Mutating a minibinder against a PemK/MazF family toxin

The starting design is a 79-residue helical minibinder that lays its first and third helices against a type II toxin-antitoxin system PemK/MazF family toxin from Eubacteriales.

Target sequence: MRKKAKVGEIWLALIPEISKTKELNIIIKKRPCLIIDDGHGFIIENSQDYLGMKISSQNNKHNKEIKNWDDLGLKKKSYIRIEVPIKIEEKQLIKKIGSINKYDMYIYLNELSDFFNNDIINKFKKVGDEDS

Starting binder: GIEEIKELLKQIKKILEKYENKPDTPKLKKLYDELKKIYDELKAILKSGKSKTINFKDVVFYFHIAVTDFLFVVAKLQQ

The predicted pose of the binder on its target:
């Protein structure tokens, strides 16, 4: 089967999200997403779906800055949300907007690995400290 | 982290309760039961002290993949 997207590409995609209202309605948002697994990678195998990471203009604690965002077709300074991967179906993909080069992908994948290799206790400790 | 996953699971349970008498409720309940099972596995990994980052990472990714399935089913029901 021919795959639309490749690992390292940034695609605009339709992503379902829980609204921040009391009703908890599901809203569909257009989000730039970095493709990290095309169903034949190391995280998911033998899948017609993709794994991606949302790209956001907001810098949260665990986001990774995209240094050359303007070269990648992003409209402003942007970050990869590395802690919340999402499943993306082929039908959710709207259009390719860019591609991250091999060196930057290597850096992001190493930082993703470091994020999950870091002691999980440190992440809980940081969350608790924010409550003060 | 695990607290964010716990909160997300609570939100999903509240959403499931809104559709308790709908035709797709058994499908949503099945998806919720899978999410609960995955969450319990994450807690077990943390409690055991066996923080093999790959295993924990794989379970977290699997959890979020399953959340996407749940959200899509609900989004269809809202139409």
């Amino acid at each position: 089967m021919r795959k639309k997207a490749k690992v390292g590409e940034i695609w605009l995609a339709l992503i379902p999200e829980i609204s921040k209202t009391k009703e908890l309605n599901i809203i569909i948002k257009k989000r730039p997403c970095l493709i990290i697994d095309d169903g034949h990678g190391f995280i998911i195998e033998n899948s017609q779906d993709y794994l991606g990471m949302k790209i956001s203009s907001q810098n949260n604690k665990h986001n990774k800055e995209i240094k050359n965002w303007d070269d990648l077709g992003l409209k402003k300074k942007s970050y990869i949300r590395i802690e919340v991967p999402i499943k993306i179906e082929e039908k959710q993909l709207i259009k390719k907007i860019g591609s991250i080069n091999k060196y930057d992908m290597y850096i992001y994948l190493n930082e993703l690995s470091d994020f999950f290799n870091n002691d999980i206790i440190n992440k809980f400790k940081k969350v608790g400290d924010e409550d003060s | 982290g695990i607290e964010e996953i716990k909160e997300l699971l609570k939100q999903i349970k509240k959403i499931l309760e809104k559709y308790e008498n709908k035709p797709d409720t058994p499908k949503l309940k099945k998806l919720y039961d899978e999410l609960k099972k995955i969450y319990d596995e994450l807690k077990a990994i943390l409690k055991s002290g066996k923080s093999k980052t790959i295993n924990f990472k794989d379970v977290v990714f699997y959890f979020h993949i399953a959340v996407t399935d749940f959200l899509f089913v609900v989004a269809k029901l809202q139409q």

Binder helix 3 runs from target F116 across P85 and K87 to P16 and I26, while helix 1 covers target I18 and L24. All structures and outcomes here come from computation, not from an assay. Each step mutates the baseline, the best design so far, and every mutated residue is the binder's.

The first step combines E4->Y, I15->Y, F61->L and T68->Q. E4 sits near the like-charged target E83, I15 touches target I18 and L24, F61 rests on target I43, L51, P85 and F116, and T68 hydrogen-bonds to the target K87 backbone. The predicted binding outlook is negative. No reliable pose emerges, so contacts cannot explain the loss, though shrinking F61 could leave its hydrophobic site underfilled.

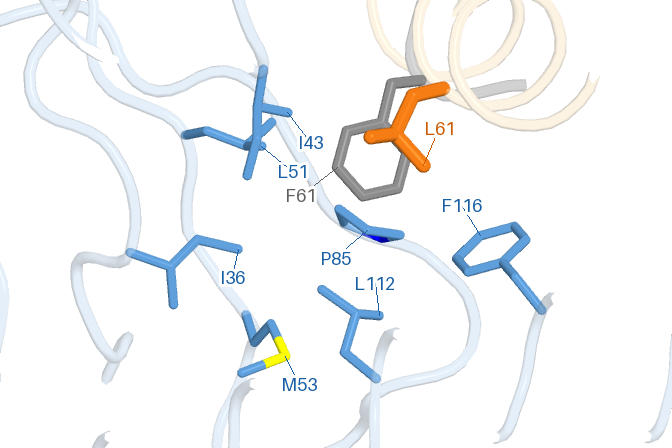
F61->L near target I43, L51, P85 and F116, with the old side chain gray, the new one orange and target residues blue. Throughout, dashed lines are the polar contacts of just the one model drawn; the text goes by what most predictions agree on, which may be fewer bonds.

Next come Q11->M, D58->R and T68->S. Q11 touches target L24, D58 has no lasting contact, and T68 holds the target K87 backbone. Predicted binding is higher, and all three enter the baseline. M11 adds target I18, R58 lies against target F115 and F116, and S68 keeps the hydrogen bond while meeting target I86. The pose shifts, giving binder E4 a salt bridge with target R81. Fuller hydrophobic coverage may explain the gain, but no mutation is isolated.

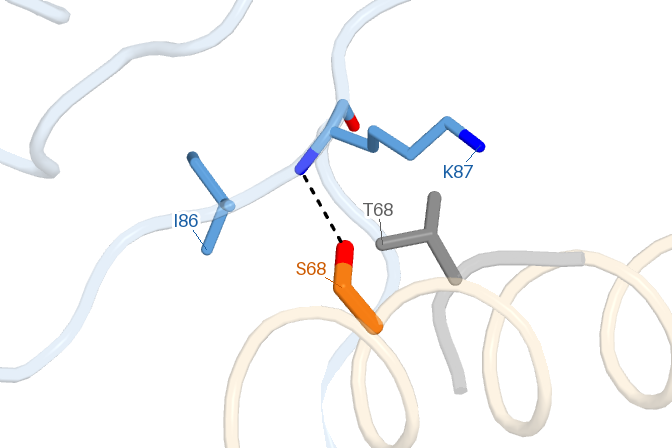
T68->S beside target I86 and K87.

F72->K, K76->V and Q78->A alter the end of helix 3. F72 touches target E89 and Q92, K76 is near the like-charged target K91, and Q78 hydrogen-bonds to the target I26 backbone. The modelled complex shows essentially unchanged binding, and the baseline stays. K72 forms salt bridges with target D49 and E89, while V76 and A78 make no steady contact. The new charge pairs may offset the lost hydrogen bond.

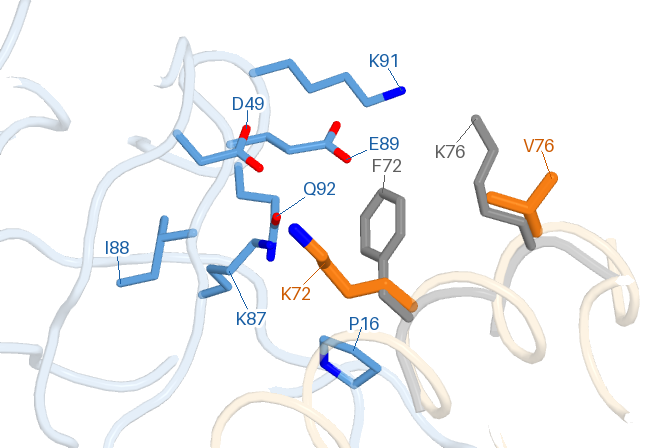
F72->K and K76->V near target D49, K87, E89, K91 and Q92.

The following step tries L8->F, H64->K and D69->W. L8 grazes target I18, H64 lies on target V84 and P85, and D69 pairs with target K87. Swap these in and the binder is predicted to end up much weaker, with no dependable pose. Tryptophan cannot keep the salt bridge, and K64 might bring unwelcome positive charge toward target K87.

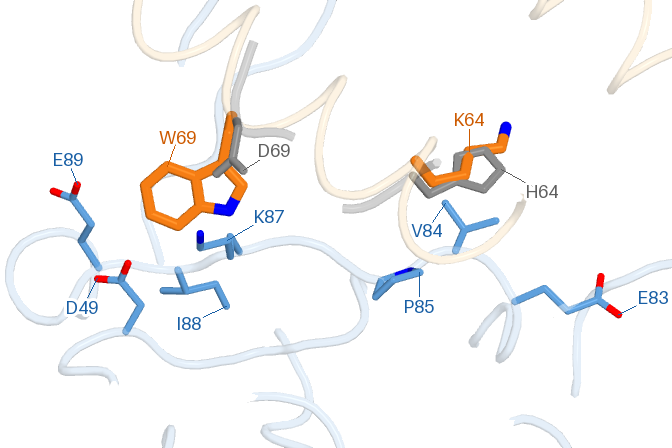
D69->W and H64->K overlaid on the baseline pose near target V84, P85 and K87.

M11->V, Y62->M, S68->W and A75->F come together. M11 covers target I18 and L24, Y62 touches target F116, S68 holds the target K87 backbone, and A75 brushes target P16, I26 and I28. With these installed, the binder is expected to prove far inferior. Its placement is uncertain, but a large ring where serine sits close to the target backbone plausibly forces the chains apart.

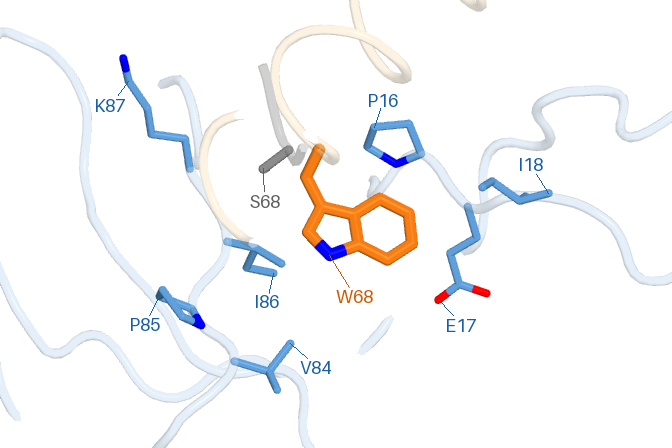
S68->W overlaid on the baseline pose near target P85, I86 and K87.

E4->W, I15->F and R58->Y put aromatics at three contacts: E4 with target R81, I15 with target I18 and L24, and R58 with target F115 and F116. The computed outlook is strongly negative, and no convincing complex forms. Losing the E4 salt bridge or crowding position 15 could each contribute.

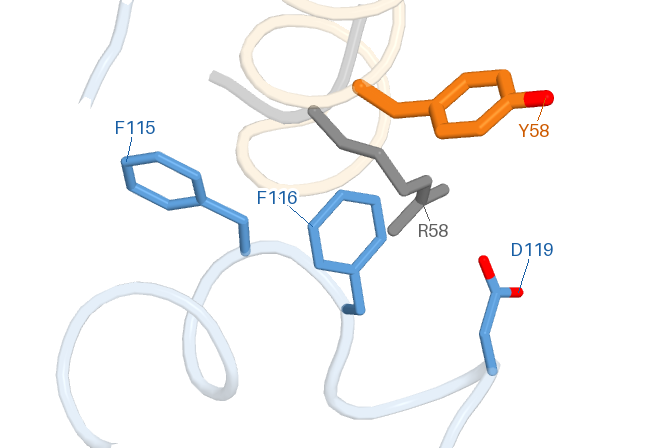
R58->Y overlaid on the baseline pose beside target F115, F116 and D119.

In K18->E, K57->L and F72->T, the outgoing K18 hydrogen-bonds to target N25 and the E23 backbone, K57 touches target F115, and F72 meets target E89 and Q92. Modelled binding is much lower. E18 loses its contacts, L57 moves to target F116, and T72 only skims target P16. The pose shifts and binder E4 leaves target R81. Glutamate cannot donate lysine's hydrogen bonds, which may loosen helix 1.

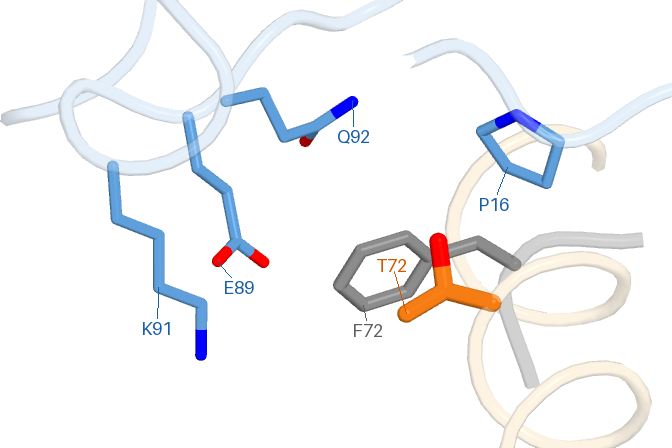
F72->T near target P16, E89 and Q92.

Another step brings I54->L, R58->A, A75->M and K76->F. I54 touches target D114 and F115, R58 covers target F115 and F116, A75 grazes target P16, I26 and I28, and K76 neighbors target K91. The complex shows severely impaired binding in the prediction. M75 settles on target I26 and I28, but F76 finds no partner and L54 and A58 make only glancing contact. The binder shifts, probably in part because it loses hold of target F115.

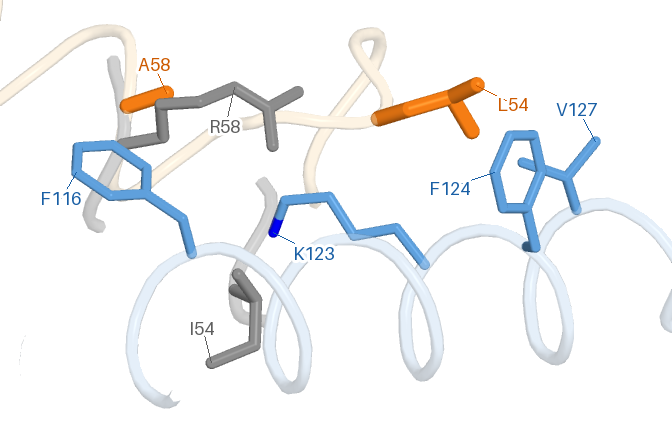
I54->L and R58->A, with the old binder overlaid on the new pose, near target F116, K123 and F124.

I65->F, D69->Q and Q78->L all fall on helix 3. I65 touches target L51, P85 and K87, D69 pairs with target K87, and Q78 holds the target I26 backbone. The binder ends up weaker by prediction. F65 keeps the same partners, Q69 loses contact, and L78 touches target I26 without a hydrogen bond. Since losing that bond was tolerated earlier, the missing salt bridge or the bulk of F65 seems likelier to matter. Binder F61 also leaves target I43.

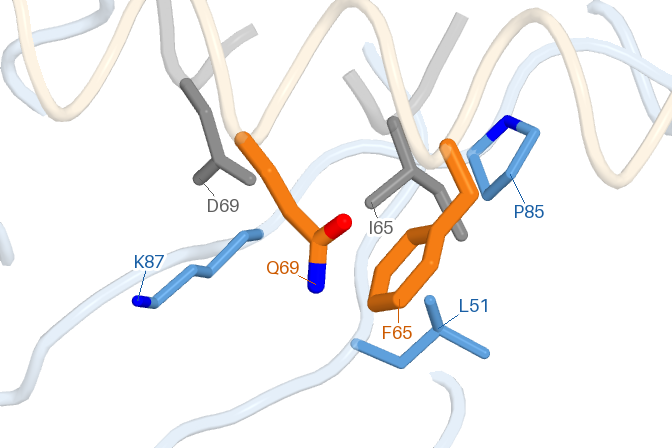
I65->F and D69->Q beside target L51, P85 and K87.

I15->V, F61->M and I65->L exchange one set of hydrophobic residues for another. I15 covers target I18 and L24, F61 now spans target I43, E83, P85, L112, F115 and F116, and I65 touches target L51, P85 and K87. The result is expected to be a far inferior binder. V15 moves to target I26, M61 retains only target P85 and F115, and L65 trades target P85 for I86. Shape apparently matters here as well as hydrophobicity.

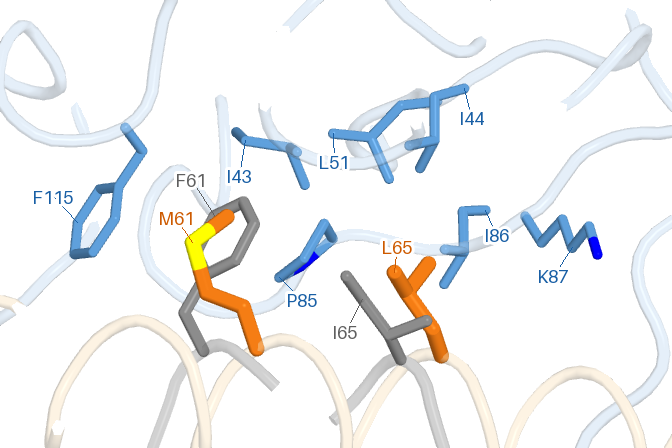
F61->M and I65->L near target I43, L51, P85 and F115.

K18->M, R58->L and Y62->P replace the hydrogen bonds from K18 to target E23 and N25, the contact of R58 with target F115 and F116, and that of Y62 with target F116. The predicted outlook is strongly negative, with no trustworthy pose. Proline probably disrupts helix 3, so this says little about the other two.

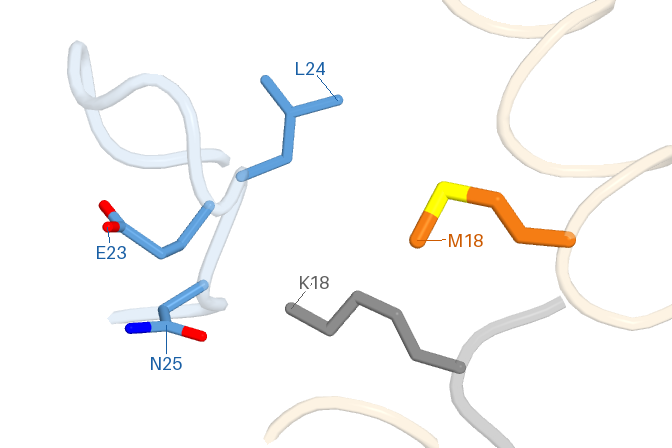
K18->M overlaid on the baseline pose beside target E23, L24 and N25.

Then come Y62->N, L71->E and F72->I. Y62 touches target F116, L71 rests on target P16 and I18, and F72 meets target E89 and Q92. Computed binding is higher, and all three join the baseline. N62 nearly lets go of target F116, and I72 lies on target K87. E71 contacts target P16, E17, I18 and I26 and hydrogen-bonds to the I18 backbone. A polar tip satisfying an exposed strand edge may help, although the three mutations share the credit.

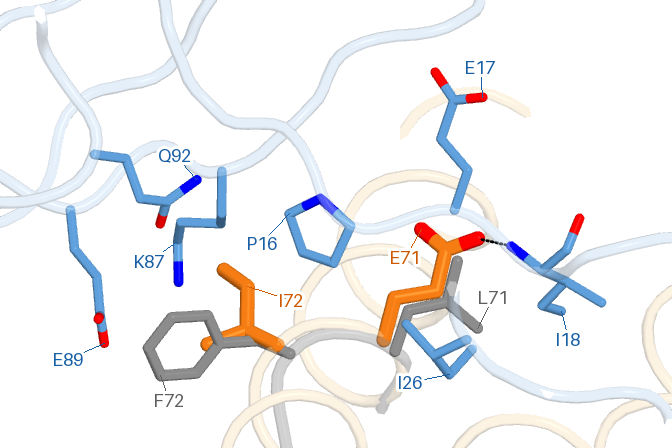
L71->E and F72->I near target P16, E17, I18, I26 and K87.

E4->M, S68->Q and E71->M change the residues that bond to target R81, the K87 backbone and the I18 backbone, respectively. The modelled complex shows greatly impaired binding. M4 just reaches target V84, while Q68 and M71 keep their neighbors but lose their hydrogen bonds. With so much packing retained, the missing polar links are the likely cause.

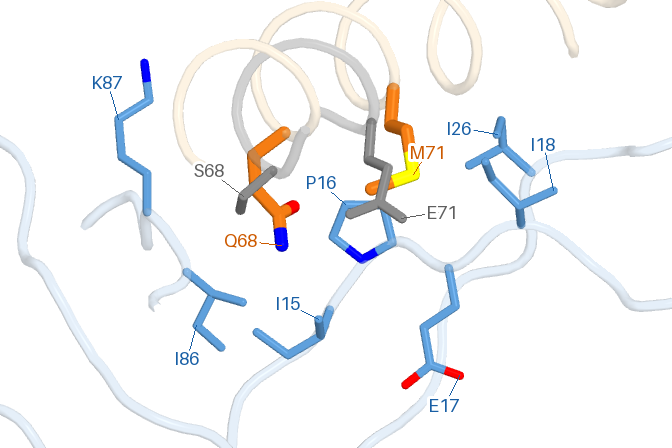
E71->M and S68->Q near target P16, I18, I86 and K87.

The next mutations are K14->W, K18->Y and I72->K. K14 touches target L24, K18 bonds to target E23 and N25, and I72 lies on target K87. Swap them in and the binder is predicted to be much weaker, with its position unresolved. Lysine at 72 was tolerated in an earlier background, so suspicion falls more on two large rings crowding the target loop.

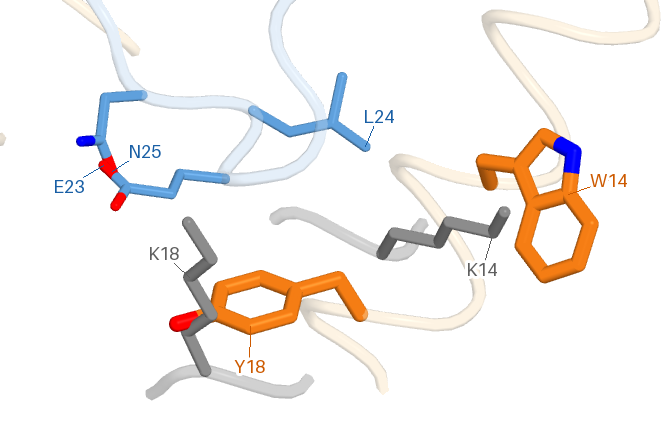
K14->W and K18->Y overlaid on the baseline pose beside target E23, L24 and N25.

I15->S, I54->M and R58->Y follow. I15 covers target I18 and L24, I54 touches target D114 and F115, and R58 now pairs with target D119 besides covering F115 and F116. The binder is expected to prove inferior. M54 and Y58 preserve the packing, but the salt bridge goes and S15 hardly reaches target L24. Lost hydrophobic cover at 15 is a plausible cost.

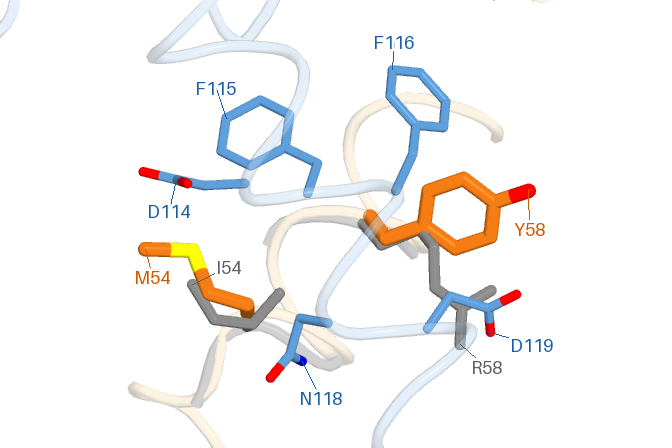
I54->M and R58->Y near target D114, F115, F116 and D119.

K14->E, I54->K, D69->E and L77->I are tried together. K14 touches target L24, I54 meets target D114 and F115, D69 pairs with target K87, and L77 has no stable contact. The predicted binding outlook is positive, and all four are kept. E14 stays on target L24, K54 touches target D114, E69 adds packing to its salt bridge, and I77 stays clear. Lysine may suit that acidic neighbor, but the contacts do not fully explain the gain. The salt bridge from binder R58 to target D119 disappears, suggesting it is dispensable.

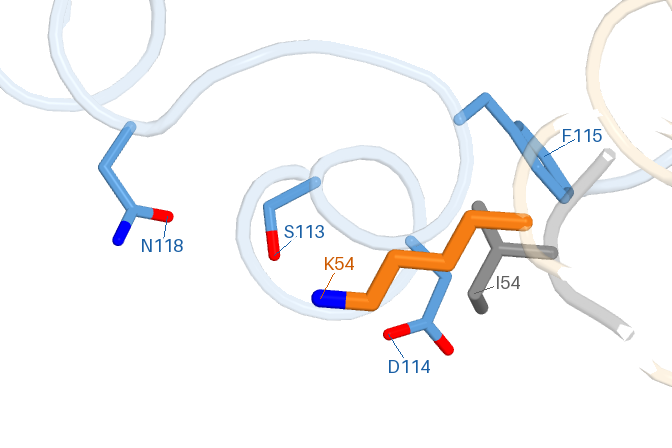
I54->K beside target D114 and F115.

This baseline is the best design overall, with a confidently modelled interface and predicted binding far better than the start's. It carries Q11->M, K14->E, I54->K, D58->R, Y62->N, T68->S, D69->E, L71->E, F72->I and L77->I.

Final binder: GIEEIKELLKMIKEILEKYENKPDTPKLKKLYDELKKIYDELKAILKSGKSKTKNFKRVVFNFHIAVSEFEIVVAKIQQ

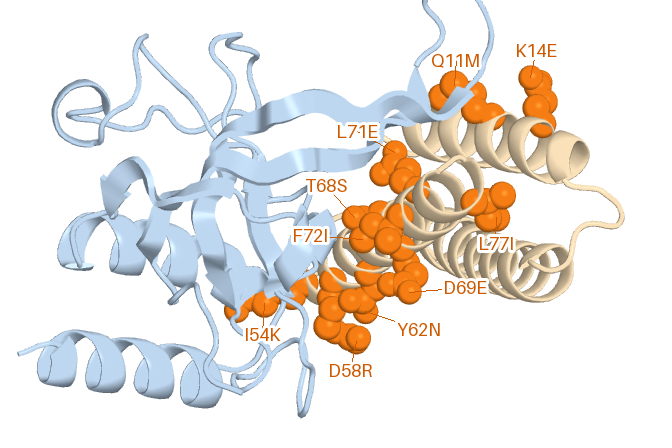
The final complex, with the target pale blue, the binder pale orange and side chains that differ from the start as orange spheres.

Because mutations always come in groups, preferences at single positions remain inferences. The predictions favor two well-fitted hydrophobic contacts: binder F61 and I65 over the target patch of I43, L51, P85, F115 and F116, with R58 alongside, and binder M11 and I15 over target I18 and L24. Around these, they favor a small hydroxyl at binder 68 for the target K87 backbone, an acid at 69 for the K87 side chain, glutamate at 71 for the target I18 backbone, glutamate at 4 for target R81, and lysine at 18 for the target loop around L24. Binder positions 14, 54, 62 and 72 accept more than one kind of side chain. The predictions disfavor shrinking F61, resizing I15, adding bulk at 68 or 75, putting new aromatics on helix 1 or proline in helix 3, and trading these polar links for hydrophobic packing alone.